The target is an ATP-binding protein from Actinomycetes.

Target sequence: MRTLHEAVDRCRTLVVEGPDGIARSGLLAELVRSGFMIRRSRGHLHHVDPTRPYRELLAAPGRLAVDGGIIHELVYGPLRRGHSRVTWIQALDFAESVAERDGALLHLTDSGHRPDSESAEAADAYRRAFRTLAQHVPVVTLDVGGPSPPIRAPSAPDLQLGRCKGQLTVGWKQTA

Starting minibinder sequence: ENREVLRFLKRELRRAFRRAYPKKSEESIEKRIEFLVDISGGDAFELFEILLDDFSRYLSPEEAESLYRRFMRRYRRSR

Every structure and binding effect here comes from computation rather than measurement.

## Position 54

The thing to know about changing the binder's aspartate 54 to proline is that it weakens the predicted interaction. The aspartate, in helix 3, rests against the target's Thr87. Proline keeps that contact and adds Ile89, so the contacts don't explain the loss. Perhaps proline, lacking a backbone NH, disturbs the helix. The starting design remains the current lead.

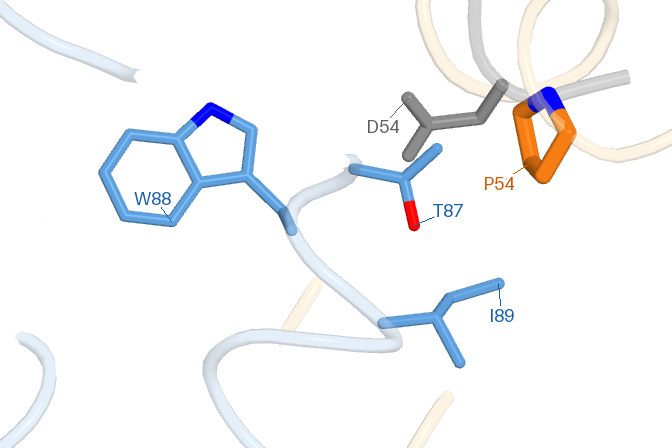
Aspartate 54 (gray) to proline (orange), with target Thr87, Trp88 and Ile89 in blue. In every panel, a dashed line is a polar contact in that particular model; a bond that most other predictions lack is treated as absent in the text.

## Position 35

Phenylalanine 35 to glutamate: a far worse predicted binder. From helix 2, the phenylalanine ring nestles among the target's Trp88, Leu92, Thr132, Leu133 and His136. With glutamate, the binder cannot be placed reliably, plausibly because burying a charge in this largely nonpolar patch is costly.

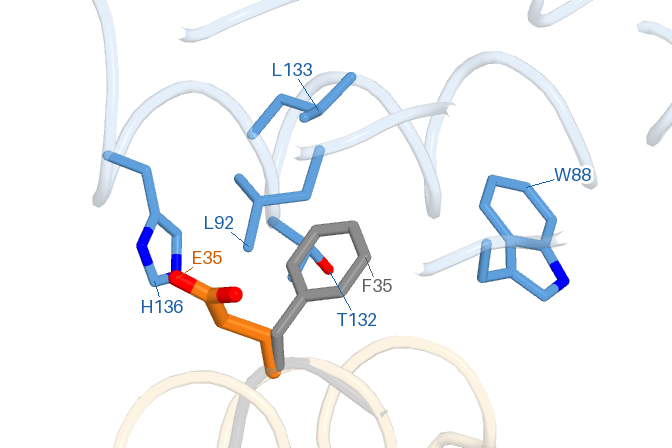
Phenylalanine 35 to glutamate, overlaid on the lead's pose beside target Trp88, Leu92 and His136.

## Positions 36 and 39

It would seem that leucine 36 to tyrosine, with isoleucine 39 to arginine, leaves predicted affinity much lower. Both original helix 2 residues lean on the target's Trp88, and the isoleucine also meets Ala129 and Thr132. No dependable complex emerges. Added bulk or charge could be responsible, but we can't separate the mutations.

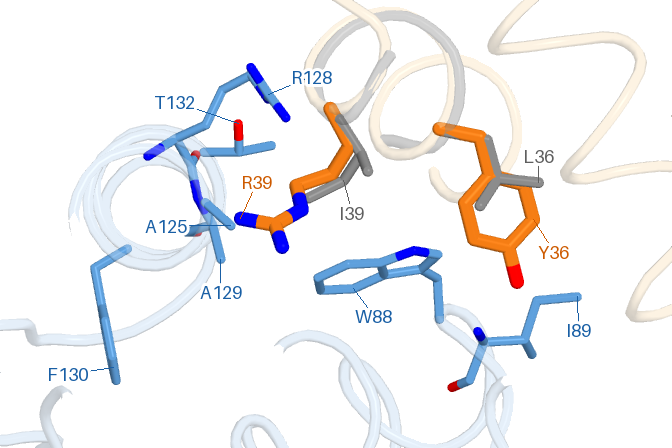
Leucine 36 to tyrosine and isoleucine 39 to arginine, overlaid near target Trp88, Ala129 and Thr132.

## Back to position 35

The thing to know about phenylalanine 35 to histidine is that it greatly weakens modelled binding, leaving the binder's placement uncertain. Histidine still offers a flat ring to the patch around the target's Trp88 and Leu92, but a smaller, more polar one. A ring alone is apparently not enough.

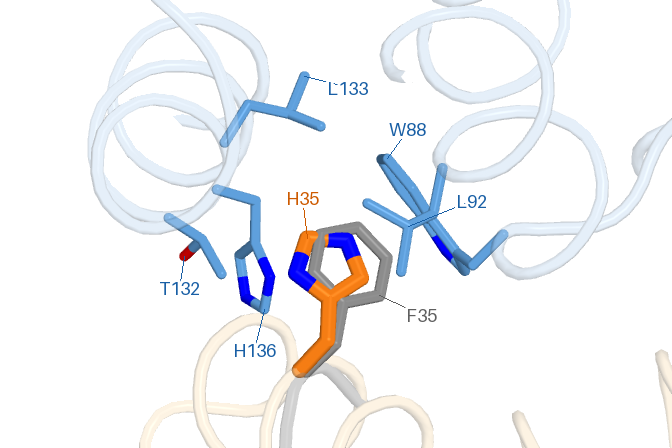
Phenylalanine 35 to histidine, overlaid among target Trp88, Leu92, Leu133 and His136.

## Positions 50 and 54

Isoleucine 50 to valine, with aspartate 54 to proline: a worse binder, by prediction. In helix 3, the shorter valine only grazes the target's Trp88, where isoleucine sits snugly. Proline again meets the target's Thr87 and Ile89. Since proline loses ground by itself, valine's share is unclear.

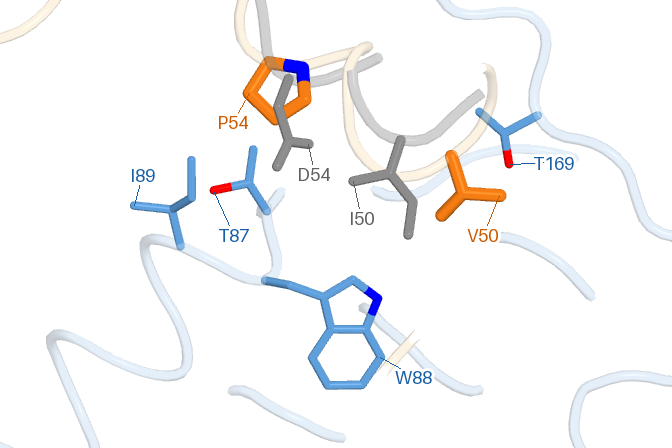
Isoleucine 50 to valine and aspartate 54 to proline near target Thr87, Trp88 and Ile89, with the old binder overlaid on the new pose.

## Positions 35 and 36

Phenylalanine 35 to leucine, with leucine 36 to phenylalanine, would seem to leave computed affinity far lower. Both original residues touch the target's Trp88, and exchanging them yields no trustworthy arrangement. The composition is identical, which suggests that the location of each shape matters as well as greasiness.

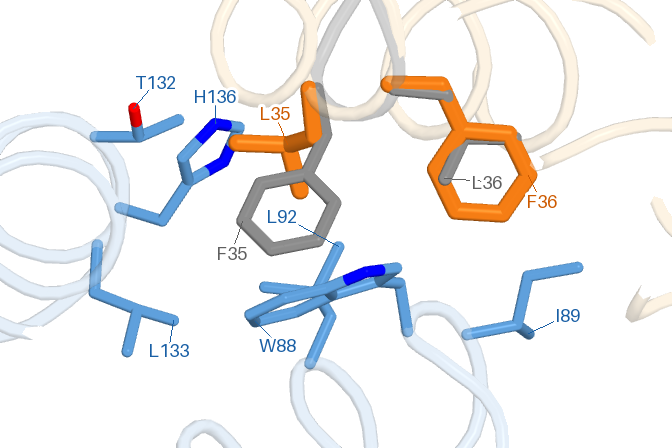
Phenylalanine 35 to leucine and leucine 36 to phenylalanine, overlaid beside target Trp88, Ile89 and Leu92.

## Positions 17 and 35

The thing to know about phenylalanine 17 to tyrosine, with phenylalanine 35 to tyrosine, is that the pair sharply weakens predicted binding. The binder's Phe17, in helix 1, lies against the target's Ile89, while Phe35 occupies its nonpolar patch. Each ring gains just a hydroxyl, yet the docking becomes unreliable. Burying either polar group might be the cost.

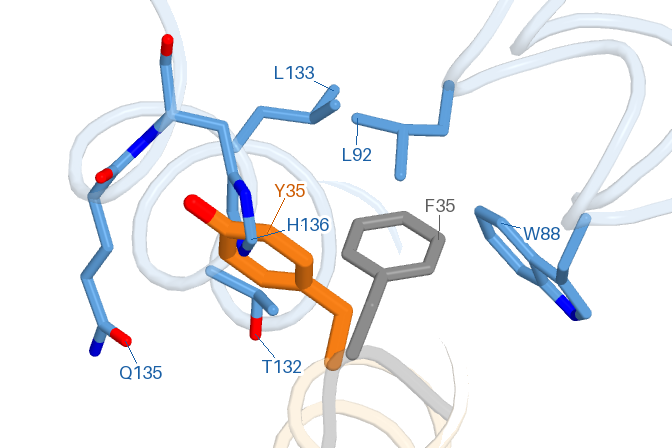
Phenylalanine 35 to tyrosine, overlaid near target Trp88, Thr132 and His136.

## Positions 17 and 38

Phenylalanine 17 to valine, with aspartate 38 to asparagine: essentially no change in predicted binding. Valine loses steady contact with the target's Ile89. On helix 2, where aspartate merely brushes the target's Thr132 and Gln135, asparagine settles against the first and hydrogen-bonds to the second. The binder's Tyr21 and Asp54 also gain hydrogen bonds, to the target's Asp93 and Ile89 backbone respectively. Gains may offset the loss, and the current lead stands.

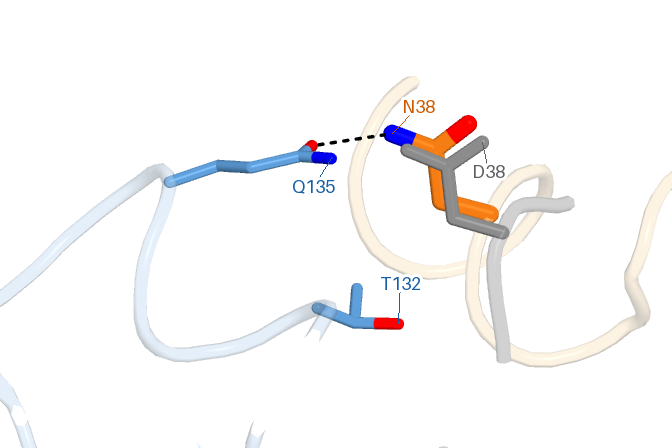
Aspartate 38 to asparagine, beside target Thr132 and Gln135.

## Back to position 54

It would seem that aspartate 54 to glutamate leaves predicted affinity higher. Aspartate simply rests on the target's Thr87. Glutamate hydrogen-bonds to that threonine and to the backbone of Trp88 and Ile89, while lying against Thr87 and Ile89. Its extra methylene probably brings the carboxylate within reach of backbone NH groups at the start of a target helix. This variant becomes the current lead.

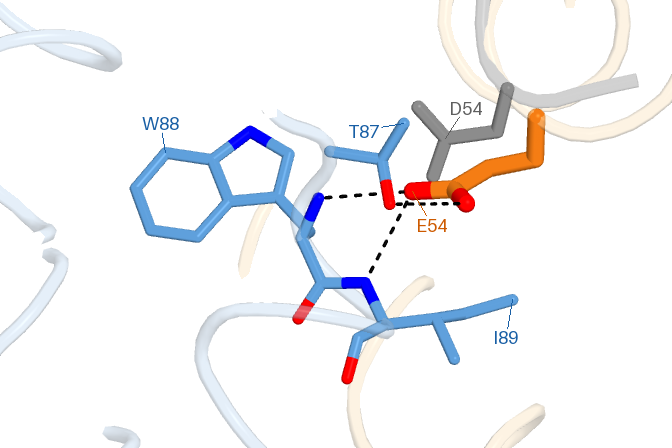
Aspartate 54 to glutamate, beside target Thr87, Trp88 and Ile89.

## Positions 17 and 36

The thing to know about phenylalanine 17 to histidine, with leucine 36 to threonine, is that they severely weaken the modelled interaction. In the current lead, both original residues press on the target's Ile89. The variant has no convincing bound position, perhaps because more polar side chains cover that isoleucine poorly.

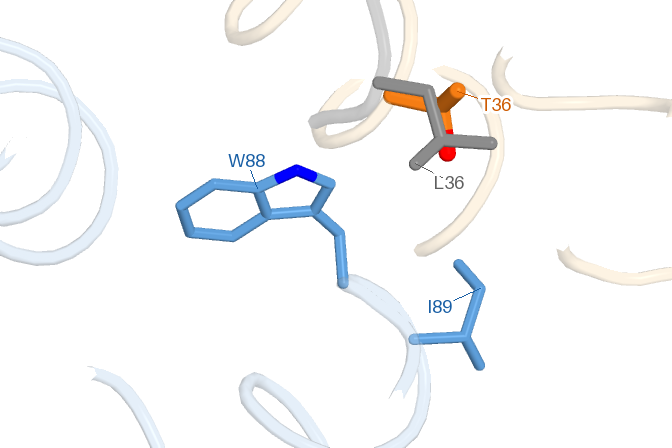
Leucine 36 to threonine, near target Trp88 and Ile89.

## Position 36

Leucine 36 to isoleucine: about the same computed binding. Either side chain sits against the target's Ile89, so different branching seems tolerable when size and nonpolar character are preserved. The current lead keeps leucine.

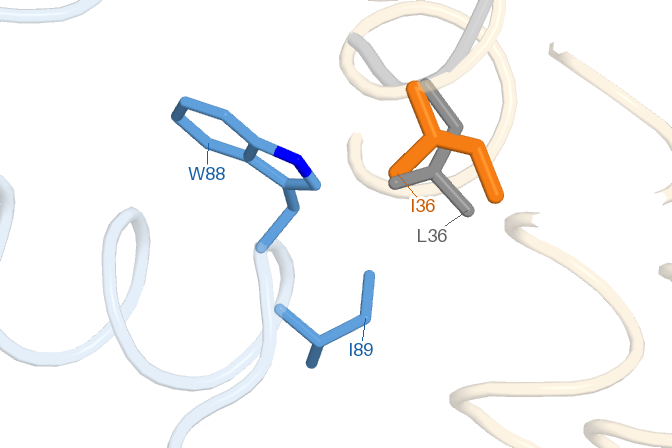
Leucine 36 to isoleucine, near target Trp88 and Ile89.

## Positions 35 and 54

It would seem that phenylalanine 35 to methionine, with glutamate 54 to tyrosine, leaves expected affinity far lower. The variant gives up both the ring beside the target's Leu92 and the carboxylate at Thr87, and no reliable complex is found. Either loss could matter.

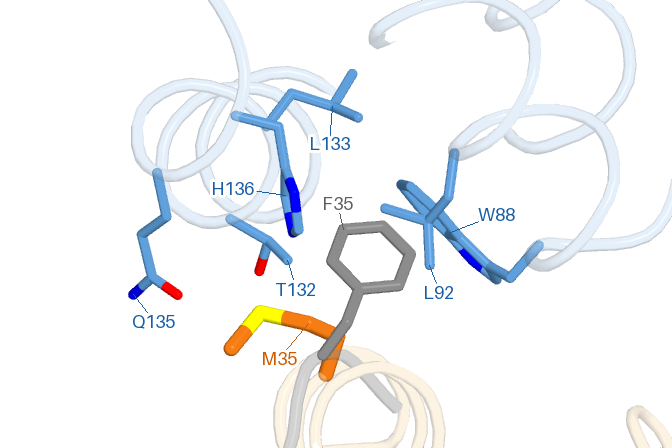
Phenylalanine 35 to methionine, among target Trp88, Leu92 and His136.

## Back to positions 50 and 54

The thing to know about isoleucine 50 to valine, with glutamate 54 to methionine, is that predicted binding weakens greatly. Neither residue at position 50 now touches the target steadily. Methionine still lies against the target's Thr87 and Ile89, but glutamate's hydrogen bonds vanish, which is the likelier cause. The binder's Phe55 also leaves Ile89 as its Arg32 moves in.

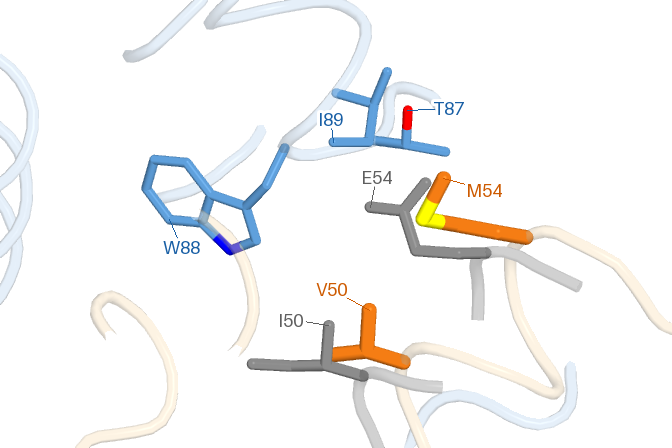
Isoleucine 50 to valine and glutamate 54 to methionine, near target Thr87, Trp88 and Ile89.

## Position 38

Aspartate 38 to alanine: no real change in modelled binding. Both residues only skim the target's Thr132 and Gln135, so this carboxylate appears to contribute little. The mutation is not carried forward.

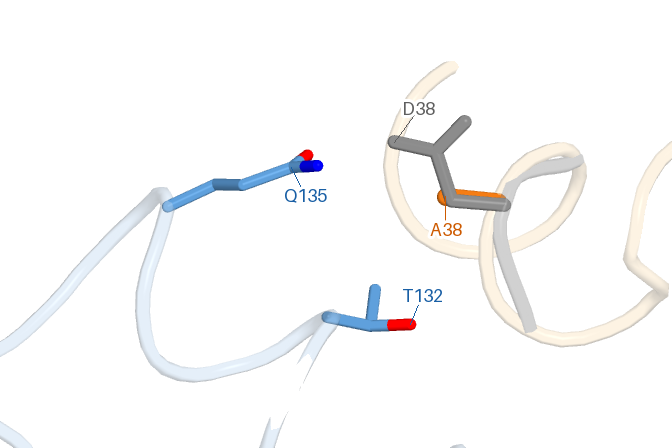
Aspartate 38 to alanine, beside target Thr132 and Gln135.

## Positions 53 and 54

Aspartate 53 to asparagine, with glutamate 54 to leucine, would seem to leave predicted affinity lower. Position 53 loses its faint contact with the target's Thr87. Leucine behaves like methionine, meeting the target's Thr87 and Ile89 without hydrogen bonds, and the binder's Arg32 again replaces Phe55 against Ile89. Nonpolar contact alone looks insufficient at position 54.

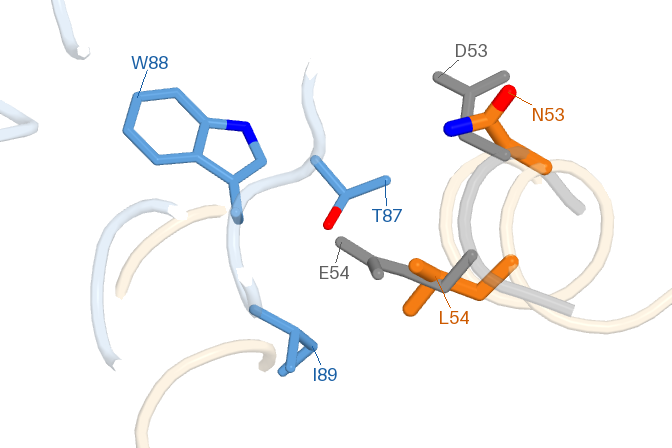
Aspartate 53 to asparagine and glutamate 54 to leucine, near target Thr87, Trp88 and Ile89.

## Positions 53 and 56

The thing to know about aspartate 53 to asparagine, with serine 56 to arginine, is that together they strengthen the predicted interaction. Serine has no lasting target contact, whereas the long arginine reaches from helix 3 to hydrogen-bond with the backbone of Ser84, in a target loop. Asparagine lightly brushes the target's Ser84, Val86 and Thr87.

Elsewhere, the binder's Leu36 and Glu54 gain packing against the target's Trp88, and its Tyr21 against Ile89. Arginine is a tempting explanation, but neither mutation is tested alone. Both enter the current lead.

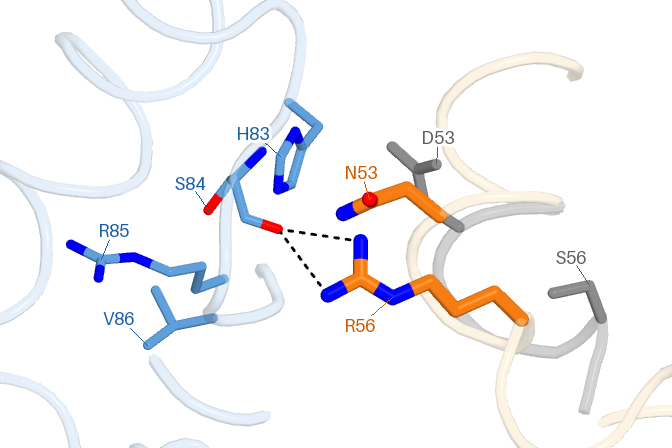
Aspartate 53 to asparagine and serine 56 to arginine, beside target His83, Ser84, Arg85 and Val86.

## Positions 38 and 46

Aspartate 38 to glycine, with glutamate 46 to asparagine: a better predicted binder. Glycine trades aspartate's glancing contacts for a backbone hydrogen bond to the target's Thr132. Meanwhile, position 46 in helix 3 gives up its salt bridge to the target's Arg128, and the binder's Ile39 loses its backbone hydrogen bond to that arginine. Glycine may let helix 2 sit closer, but the contacts don't fully explain the gain or say which mutation supplies it. Both are kept.

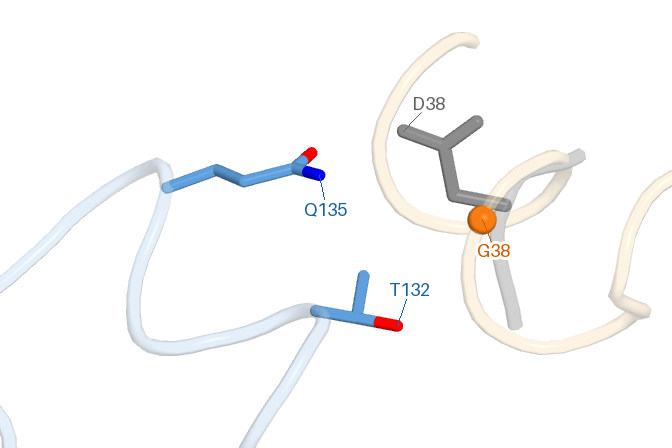
Aspartate 38 to glycine, beside target Thr132 and Gln135.

## What the predictions favor

The best design overall carries aspartate 38 to glycine, glutamate 46 to asparagine, aspartate 53 to asparagine, aspartate 54 to glutamate and serine 56 to arginine. It is predicted to bind far better than the start, with a confidently modelled interface.

Final sequence: ENREVLRFLKRELRRAFRRAYPKKSEESIEKRIEFLVGISGGDAFNLFEILLNEFRRYLSPEEAESLYRRFMRRYRRSR

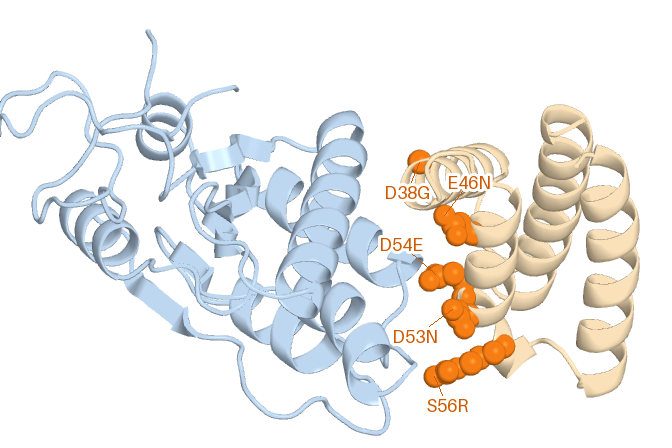
The final complex, with the target pale blue, the binder pale orange and the mutated side chains as orange spheres.

So what does this target want? The predictions favor nonpolar cover for its Trp88 and Ile89, supplied by the binder's Phe17, Tyr21, Phe35, Leu36, Ile39 and Phe55. Phe35 looks central: every variant replacing it fares far worse, though only glutamate and histidine are tested alone. Position 36 accepts leucine or isoleucine.

At position 54, they favor glutamate, with the reach and chemistry to hydrogen-bond to the target's Thr87 and neighbouring backbone. Around the edges, they favor the binder's Asn53 with Arg56, and Gly38 with Asn46, each as a pair. The binder's Lys31 and Arg32 retain salt bridges to the target's acidic Asp93 and Glu96 patch, although no variant tests them.

The choices to avoid, on these predictions, are charge or added polarity in the nonpolar core, and proline or a greasy side chain in place of the carboxylate at position 54.